Biochemist: The target is Holliday junction resolvase: MFSNKKGYRVERKIRLMLSESGWHVIRSGGSLGEYDLIAFKRKKCVFFQVKSTSKKSLYYYGYSKPSFFGFPFLLVVDFGYGNIRILKPKKRVRSTEGEKFKEYLRKNT

The starting minibinder is: MKFKVFKMSSEERRKILERLEKSGDSDITAGVRWVIDQILEEKNPKKKRQLMALLGAVLKIYRRKRRR

Modelled complex:
């Protein structure tokens, strides 16, 4: 039902999607968990936290500020079945909220 | 905190990391932001990758100090 292995595979998927879209990605590599990835493309630097759920809503209690070190912080939520959303962090994220991650990647070429 | 980075030698990298290891939280935060700014300004892909590796190391120091 719940597994660190499933979370790792989702994070890897998001990292690969970013890389395939031309972002250079650094993993956090730690157990602290405030962010999972740092990504660079052109003049942009963005911190990402990656989450996944099989439910229609994610309840998020992690780092909630809009930035990290003065750079944007965004939540990426994989709801399954190709539905991946990106948005500013908030406590309840429904599967219909935010922007589709693939559109975010396309817009940030 | 500001470093003069005209050449990224392995000795320069080691000195940066040693200084940051001894620094307080505000200095480490400034160091992280500085390295990111260097990454964003760097046009040479090889140097950019070296700076990204440096950022990873600096962030390990940052995370280690926050865990105590």

All structures and binding effects discussed here are computed, not measured.

What do the binder replacements p.Ile39Val and p.Met52Thr do?

Structural biologist: They are predicted to weaken binding, so the starting sequence remains the working design. Val39 still meets target Phe40, but where Met52 lies against target His24, Ile26 and Phe40, the shorter threonine reaches only Ile26. Lost hydrophobic coverage may explain it.

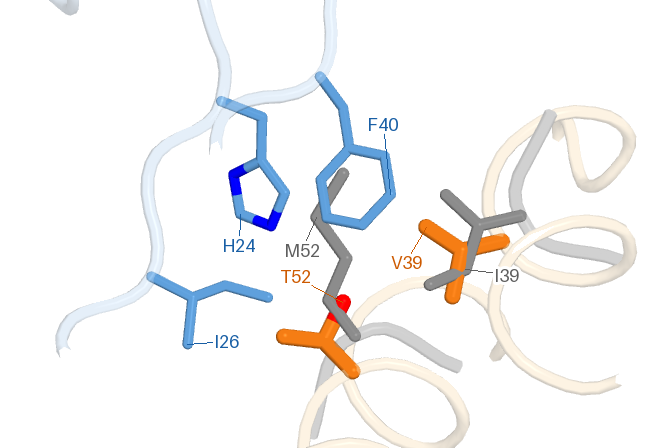
Replacements p.Met52Thr and p.Ile39Val near target His24, Ile26 and Phe40, with old side chains gray, new ones orange and target residues blue. Only one of the repeated predictions is pictured each time, with dashes for its possible hydrogen bonds; the text goes by what most predictions agree on, which may be fewer bonds.

Biochemist: What about p.Thr29Val, p.Val32Ile, p.Tyr62Val and p.Arg63Gln?

Structural biologist: This mutant is predicted to bind far worse. Binder positions 29 and 32 stay against target Phe69, but Val62 only grazes the ring that Tyr62 rests on, a plausible cost. Position 63 shifts from target Gly30 to Leu32.

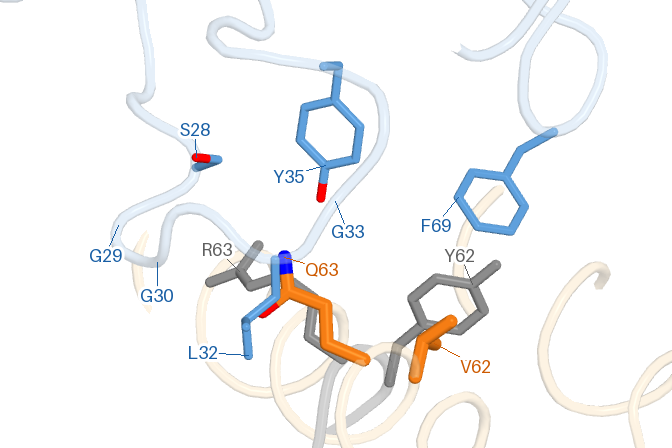
Replacements p.Arg63Gln and p.Tyr62Val with target Gly30, Leu32 and Phe69.

Biochemist: And p.Ile39Met, p.Leu40Glu, p.Met52Trp and p.Arg63Leu?

Structural biologist: They are predicted to impair binding severely. The binder cannot be placed reliably, so its new contacts are unknown. Its original Ile39, Leu40 and Met52 surround target Phe40, where added charge or bulk might fit poorly.

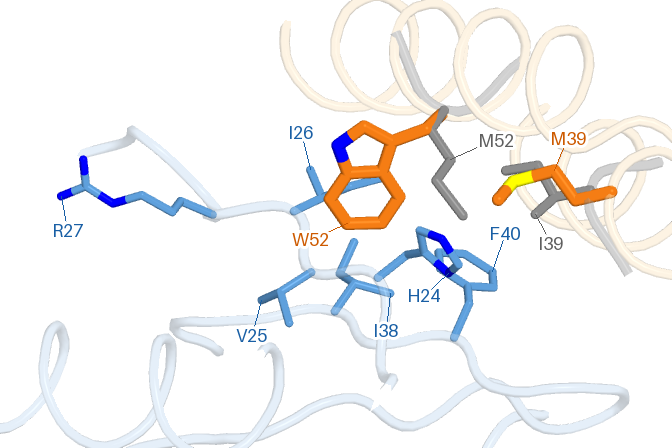
Replacements p.Met52Trp and p.Ile39Met, overlaid on the earlier pose, near target His24, Ile26 and Phe40.

Biochemist: How do p.Ile36Val, p.Lys47Arg, p.Met52Asp and p.Tyr62Glu fare?

Structural biologist: The modelled interface improves, and this becomes the working design. Asp52 gives up target Phe40, keeps Ile26 and hydrogen-bonds to His24, which binder Lys48 now touches too. Val36 loses target Phe47 but retains Phe40, Cys45 and Phe71. Glu62 stays on target Phe69, and position 47 still has no steady partner. A carboxylate suits histidine, though no replacement can be credited alone.

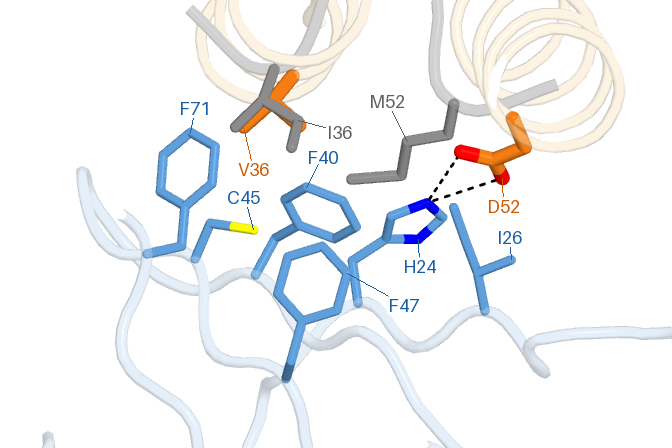
Replacements p.Ile36Val and p.Met52Asp among target His24, Ile26, Phe40 and Phe71.

Biochemist: What follows from p.Thr29Leu, p.Asp52Tyr, p.Arg66Tyr and p.Arg67Leu?

Structural biologist: They are predicted to destabilize the complex greatly. Tyr52 lies on target His24, Ile26 and Phe40 without aspartate's hydrogen bond, and Tyr66 loses arginine's salt bridge to target Glu34. The binder shifts, suggesting that extra bulk cannot replace those polar pairings.

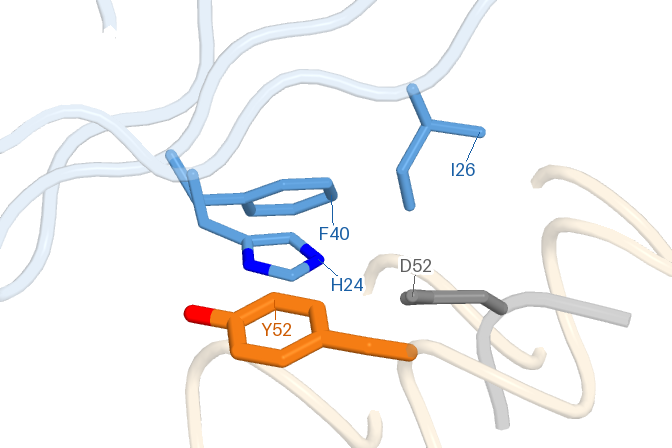
Replacement p.Asp52Tyr beside target His24, Ile26 and Phe40.

Biochemist: What about p.Arg33Leu with p.Leu40Phe?

Structural biologist: Binding is predicted to be much weaker. Leu33 keeps target Phe71 but cannot make arginine's hydrogen bond to the Phe69 backbone. The phenylalanine at binder position 40 adds target Arg42 and Lys44 to its neighbours, apparently without compensating.

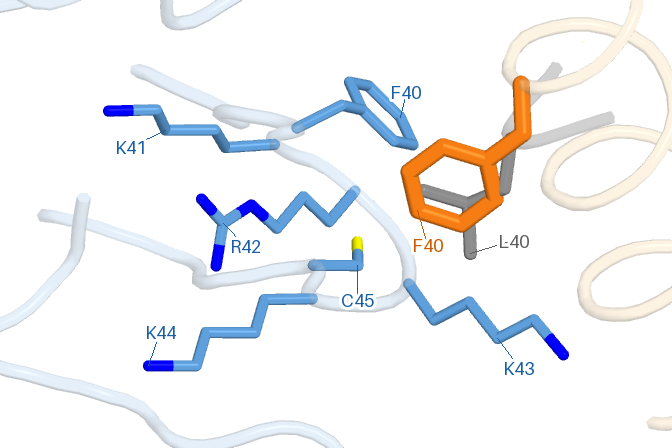
Replacement p.Leu40Phe beside target Phe40, Arg42, Lys43 and Lys44.

Biochemist: And p.Arg33Glu with p.Lys48Ala?

Structural biologist: That mutant is predicted to bind far worse, with no dependable arrangement on the target. Glutamate cannot donate Arg33's hydrogen bond, and alanine lacks Lys48's reach toward target His24, but either explanation is conjecture.

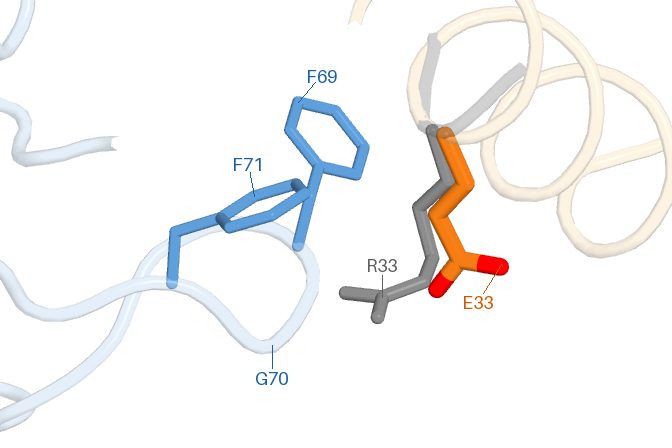
Replacement p.Arg33Glu with target Phe69, Gly70 and Phe71.

Biochemist: What happens with p.Ile39Leu and p.Glu62Tyr?

Structural biologist: The modelled interface deteriorates sharply. Leu39 still touches target Phe40, Tyr62 still touches target Phe69, and binder Glu41 even gains a salt bridge to target Lys43. The contacts don't explain this result.

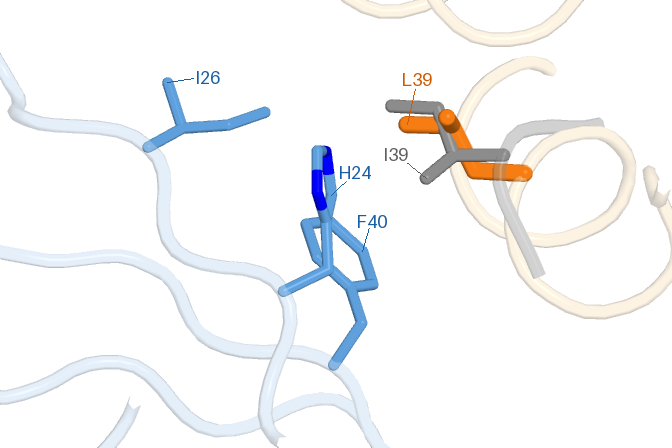
Replacement p.Ile39Leu near target His24, Ile26 and Phe40.

Biochemist: How about p.Thr29Val and p.Gly56Leu?

Structural biologist: They are predicted to strengthen binding, and both enter the working design. Val29 keeps target Phe69. Where glycine has no lasting contact, Leu56 settles against target Ile26 and Ser28, probably filling unused space. Binder Leu59 and Lys60 also gain target Leu32, and binder Arg63 hydrogen-bonds to the target's Ser31 backbone. The replacements' separate contributions are unresolved.

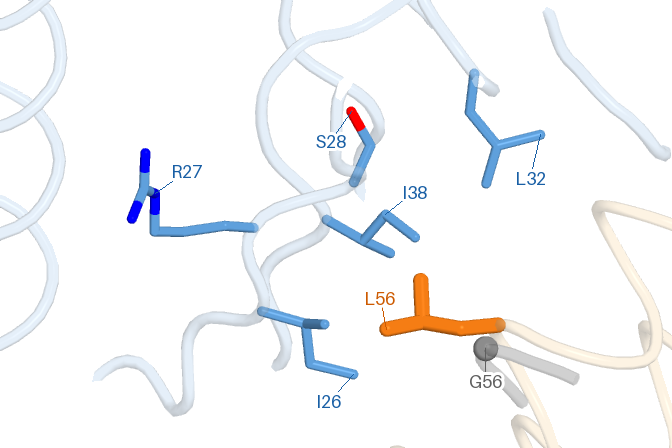
Replacement p.Gly56Leu beside target Ile26, Ser28 and Leu32.

Biochemist: What do p.Leu40Phe, p.Lys48Tyr, p.Leu56Asn and p.Arg63Lys do?

Structural biologist: They are predicted to impair binding. The binder sits differently, and these positions all lose steady contact with the target, including its Phe40, His24, Ile26 and Ser31. Such a broad rearrangement obscures the cause.

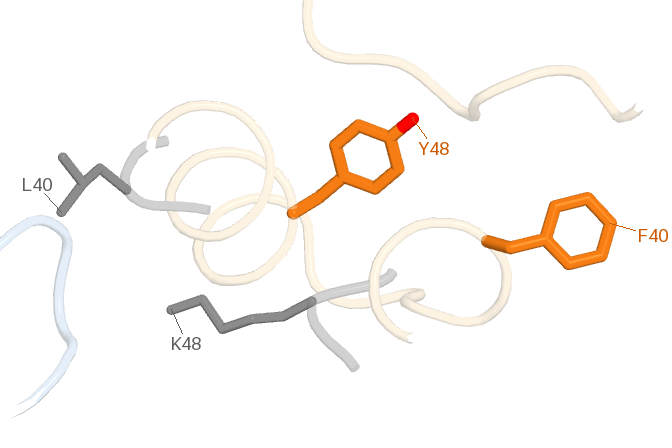
Replacements p.Leu40Phe and p.Lys48Tyr, with the old binder overlaid on the new pose and no target residue close enough to draw.

Biochemist: And p.Arg33Glu with p.Arg63Ile?

Structural biologist: This pair is predicted to destabilize the complex markedly. Glu33 keeps target Phe71, and Ile63 spreads across target Leu32, Phe68 and Phe69. However, the arginines' hydrogen bonds to the target backbone at Phe69 and Ser31 disappear, which may outweigh the added packing.

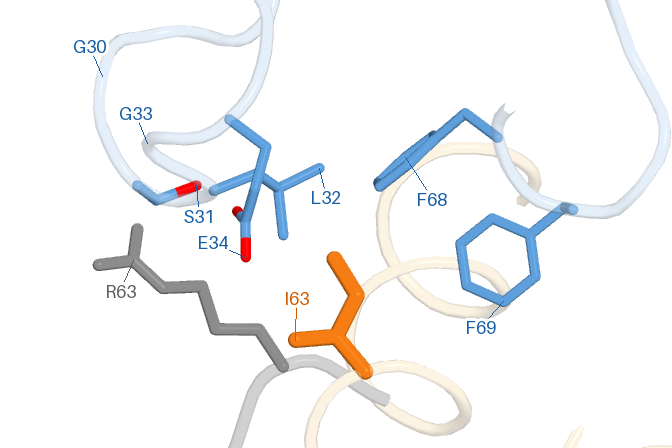
Replacement p.Arg63Ile among target Ser31, Leu32, Phe68 and Phe69.

Biochemist: What about p.Val29Trp and p.Leu55Phe?

Structural biologist: Predicted binding is essentially unchanged, so the working design stands. Trp29 meets target Phe69 as valine does. Phe55 presses against target Ile26, Ile38 and Phe40, which leucine only skims. There seems to be room for aromatic rings here, without a net benefit.

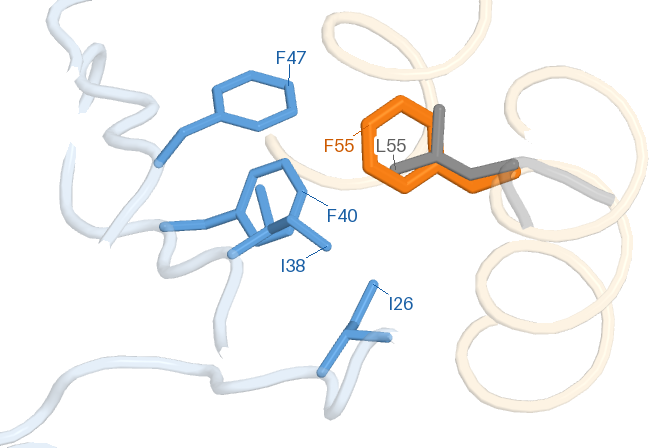
Replacement p.Leu55Phe with target Ile26, Ile38, Phe40 and Phe47.

Biochemist: How do p.Arg33Val and p.Leu56Glu fare?

Structural biologist: They are predicted to weaken binding greatly. Val33 loses the hydrogen bond to target Phe69, Glu56 leaves target Ile26 and Ser28 to brush Arg27, and the binder shifts. A charged group probably suits the greasy surface of target Ile26 less well than leucine at this position.

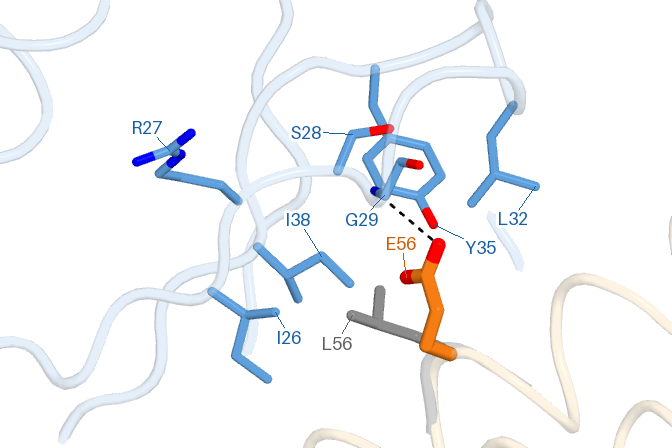
Replacement p.Leu56Glu near target Ile26, Arg27 and Ser28.

Biochemist: And p.Arg33Gln, p.Leu59Tyr, p.Arg63Lys and p.Arg67Met?

Structural biologist: The mutant is predicted to bind much worse. Gln33 preserves the bond to target Phe69, and Lys63 bonds to the target backbone at Leu32 instead of Ser31, so hydrogen bonding alone seems insufficient. Tyr59 trades target Leu32 for Phe68, binder Lys60 also loses that leucine, and position 67 stays free. Looser packing on the Leu32 loop may contribute.

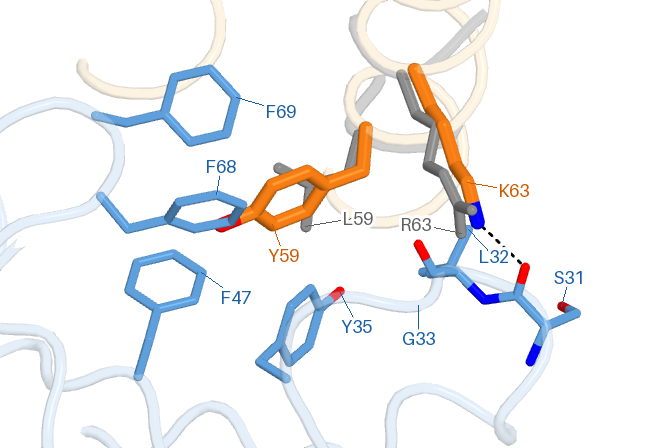
Replacements p.Leu59Tyr and p.Arg63Lys among target Ser31, Leu32, Tyr35, Phe68 and Phe69.

Biochemist: What comes of p.Asp52Gly and p.Glu62Leu?

Structural biologist: The modelled interface deteriorates. The binder adopts another pose, with position 52 off target His24 and Ile26, and position 62 off target Phe69. Glycine removes a hydrogen-bonding side chain and can loosen a helix, either of which might matter.

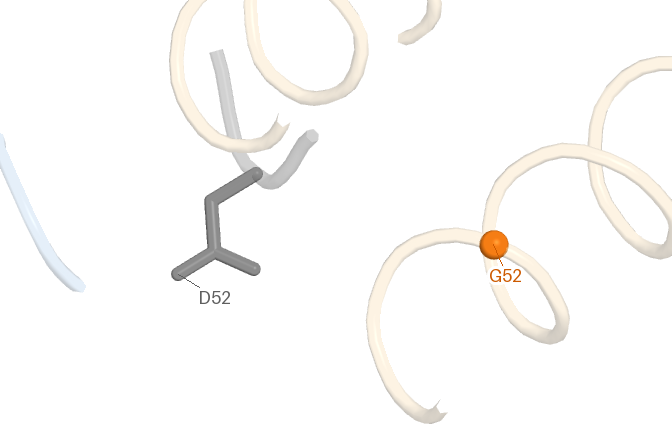
Replacement p.Asp52Gly, with the old binder overlaid on the new pose and no target residue within drawing range.

Biochemist: What about p.Leu56Gln, p.Lys60Val, p.Arg63Ile and p.Arg67Lys?

Structural biologist: They are predicted to destabilize the complex. Gln56 exchanges leucine's packing for a hydrogen bond to the target's Arg27 backbone. Val60 loses target Leu32, Ile63 keeps it but forfeits the bond to target Ser31, and position 67 remains unengaged. The new bond apparently cannot repay those losses.

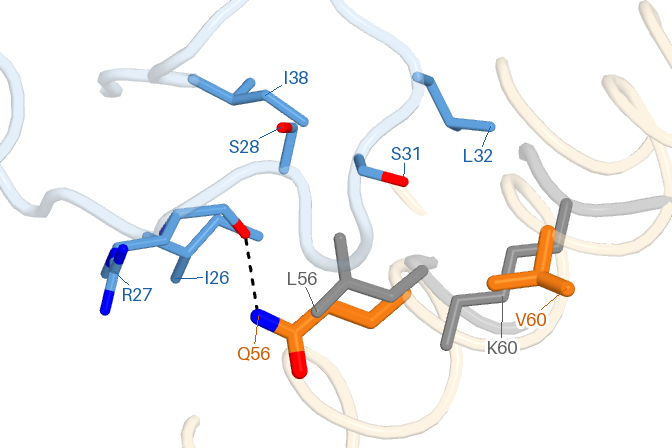
Replacements p.Leu56Gln and p.Lys60Val near target Ile26, Arg27 and Leu32.

Biochemist: And p.Val29Ile, p.Val36Ile, p.Asp52Glu and p.Leu56Asp?

Structural biologist: They are predicted to impair binding heavily. Ile29 and Glu52 preserve their positions' contacts, and Ile36 regains target Phe47. Asp56, though, abandons target Ile26 and Ser28 and scarcely reaches Gly29, while binder Leu59 loses target Leu32 and Tyr35. Charge at position 56 is again a suspect.

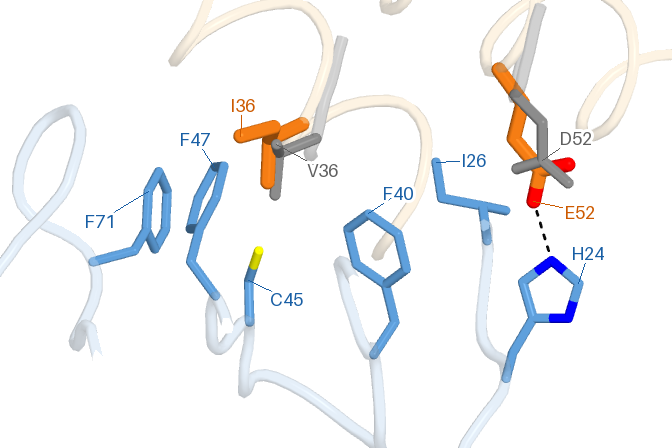
Replacements p.Val36Ile and p.Asp52Glu with target His24, Ile26, Phe40 and Phe47.

Biochemist: How about p.Lys2Asn, p.Lys15Glu, p.Glu62Asp and p.Arg67Ala?

Structural biologist: Binding is predicted to stay about the same, and none is kept. Binder positions 2, 15 and 67 have no steady target partner before or after, and Asp62 still meets target Phe69. Binder Arg63 loses its bond to target Ser31, hinting that this bond is dispensable.

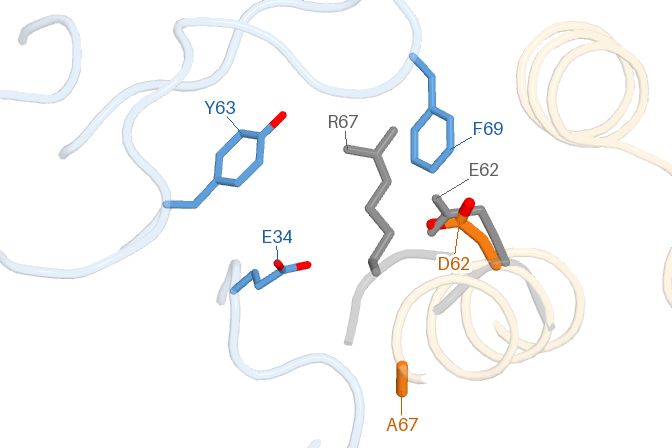
Replacements p.Glu62Asp and p.Arg67Ala with target Glu34, Tyr63 and Phe69.

Biochemist: What do p.Asp25Pro and p.Asp27Glu do?

Structural biologist: They are predicted to improve binding and join the working design. Neither position holds a target contact before or after, but binder Arg63 swaps its bond to target Ser31 for packing and a salt bridge with Glu34. The effect is presumably indirect, perhaps through proline stiffening the beginning of the second helix.

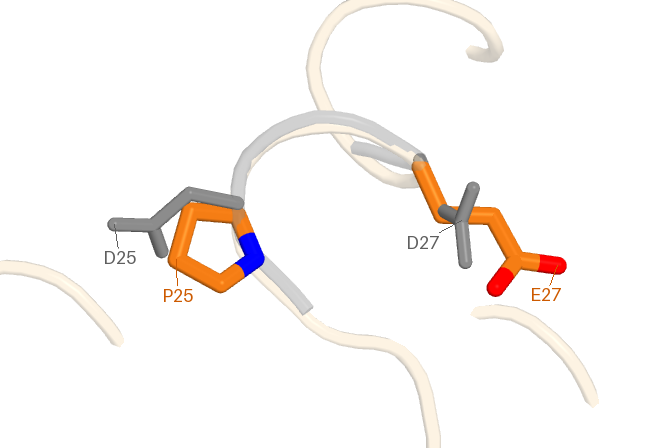
Replacements p.Asp25Pro and p.Asp27Glu, with no target residue near enough to show.

Biochemist: Which design is best overall?

Structural biologist: That mutant, which is predicted to bind far better than the start. It carries p.Asp25Pro, p.Asp27Glu, p.Thr29Val, p.Ile36Val, p.Lys47Arg, p.Met52Asp, p.Gly56Leu and p.Tyr62Glu, and its interface is modelled with confidence.

Its sequence is: MKFKVFKMSSEERRKILERLEKSGPSEIVAGVRWVVDQILEEKNPKRKRQLDALLLAVLKIERRKRRR

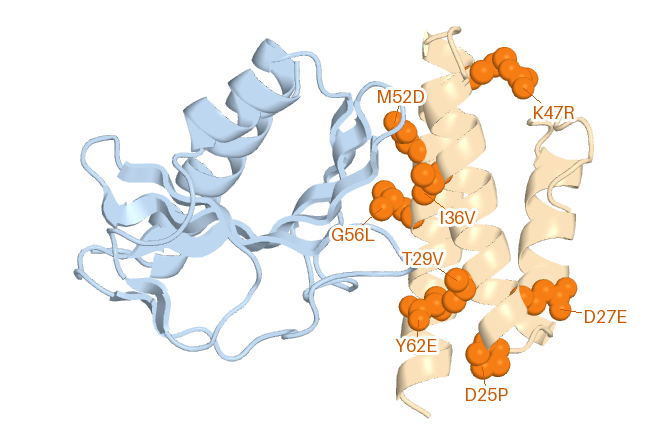
The whole final complex, with the target pale blue, the binder pale orange and side chains that differ from the start as orange spheres.

Biochemist: What does this target want from a binder?

Structural biologist: The predictions favor a largely aliphatic face bordered by polar partners. On the binder's second helix, Val29 and Val32 cover target Phe69, while Val36, Ile39 and Leu40 gather around target Phe40. On the third, Leu56 covers target Ile26 and Ser28, and Leu59 spans target Leu32, Tyr35 and Phe69. Around these, the predictions favor Arg33 bonding to the target's Phe69 backbone, Asp52 pairing with target His24, and Arg63 and Arg66 facing target Glu34. They also favor an acidic residue at binder position 62, and Pro25 with Glu27 outside the contact surface.

They argue against polar or acidic residues at binder position 56, replacing Arg33 or Arg63, and aromatic bulk at positions 40 and 52. Every mutant combines replacements, so each of these preferences is an inference about predicted binding.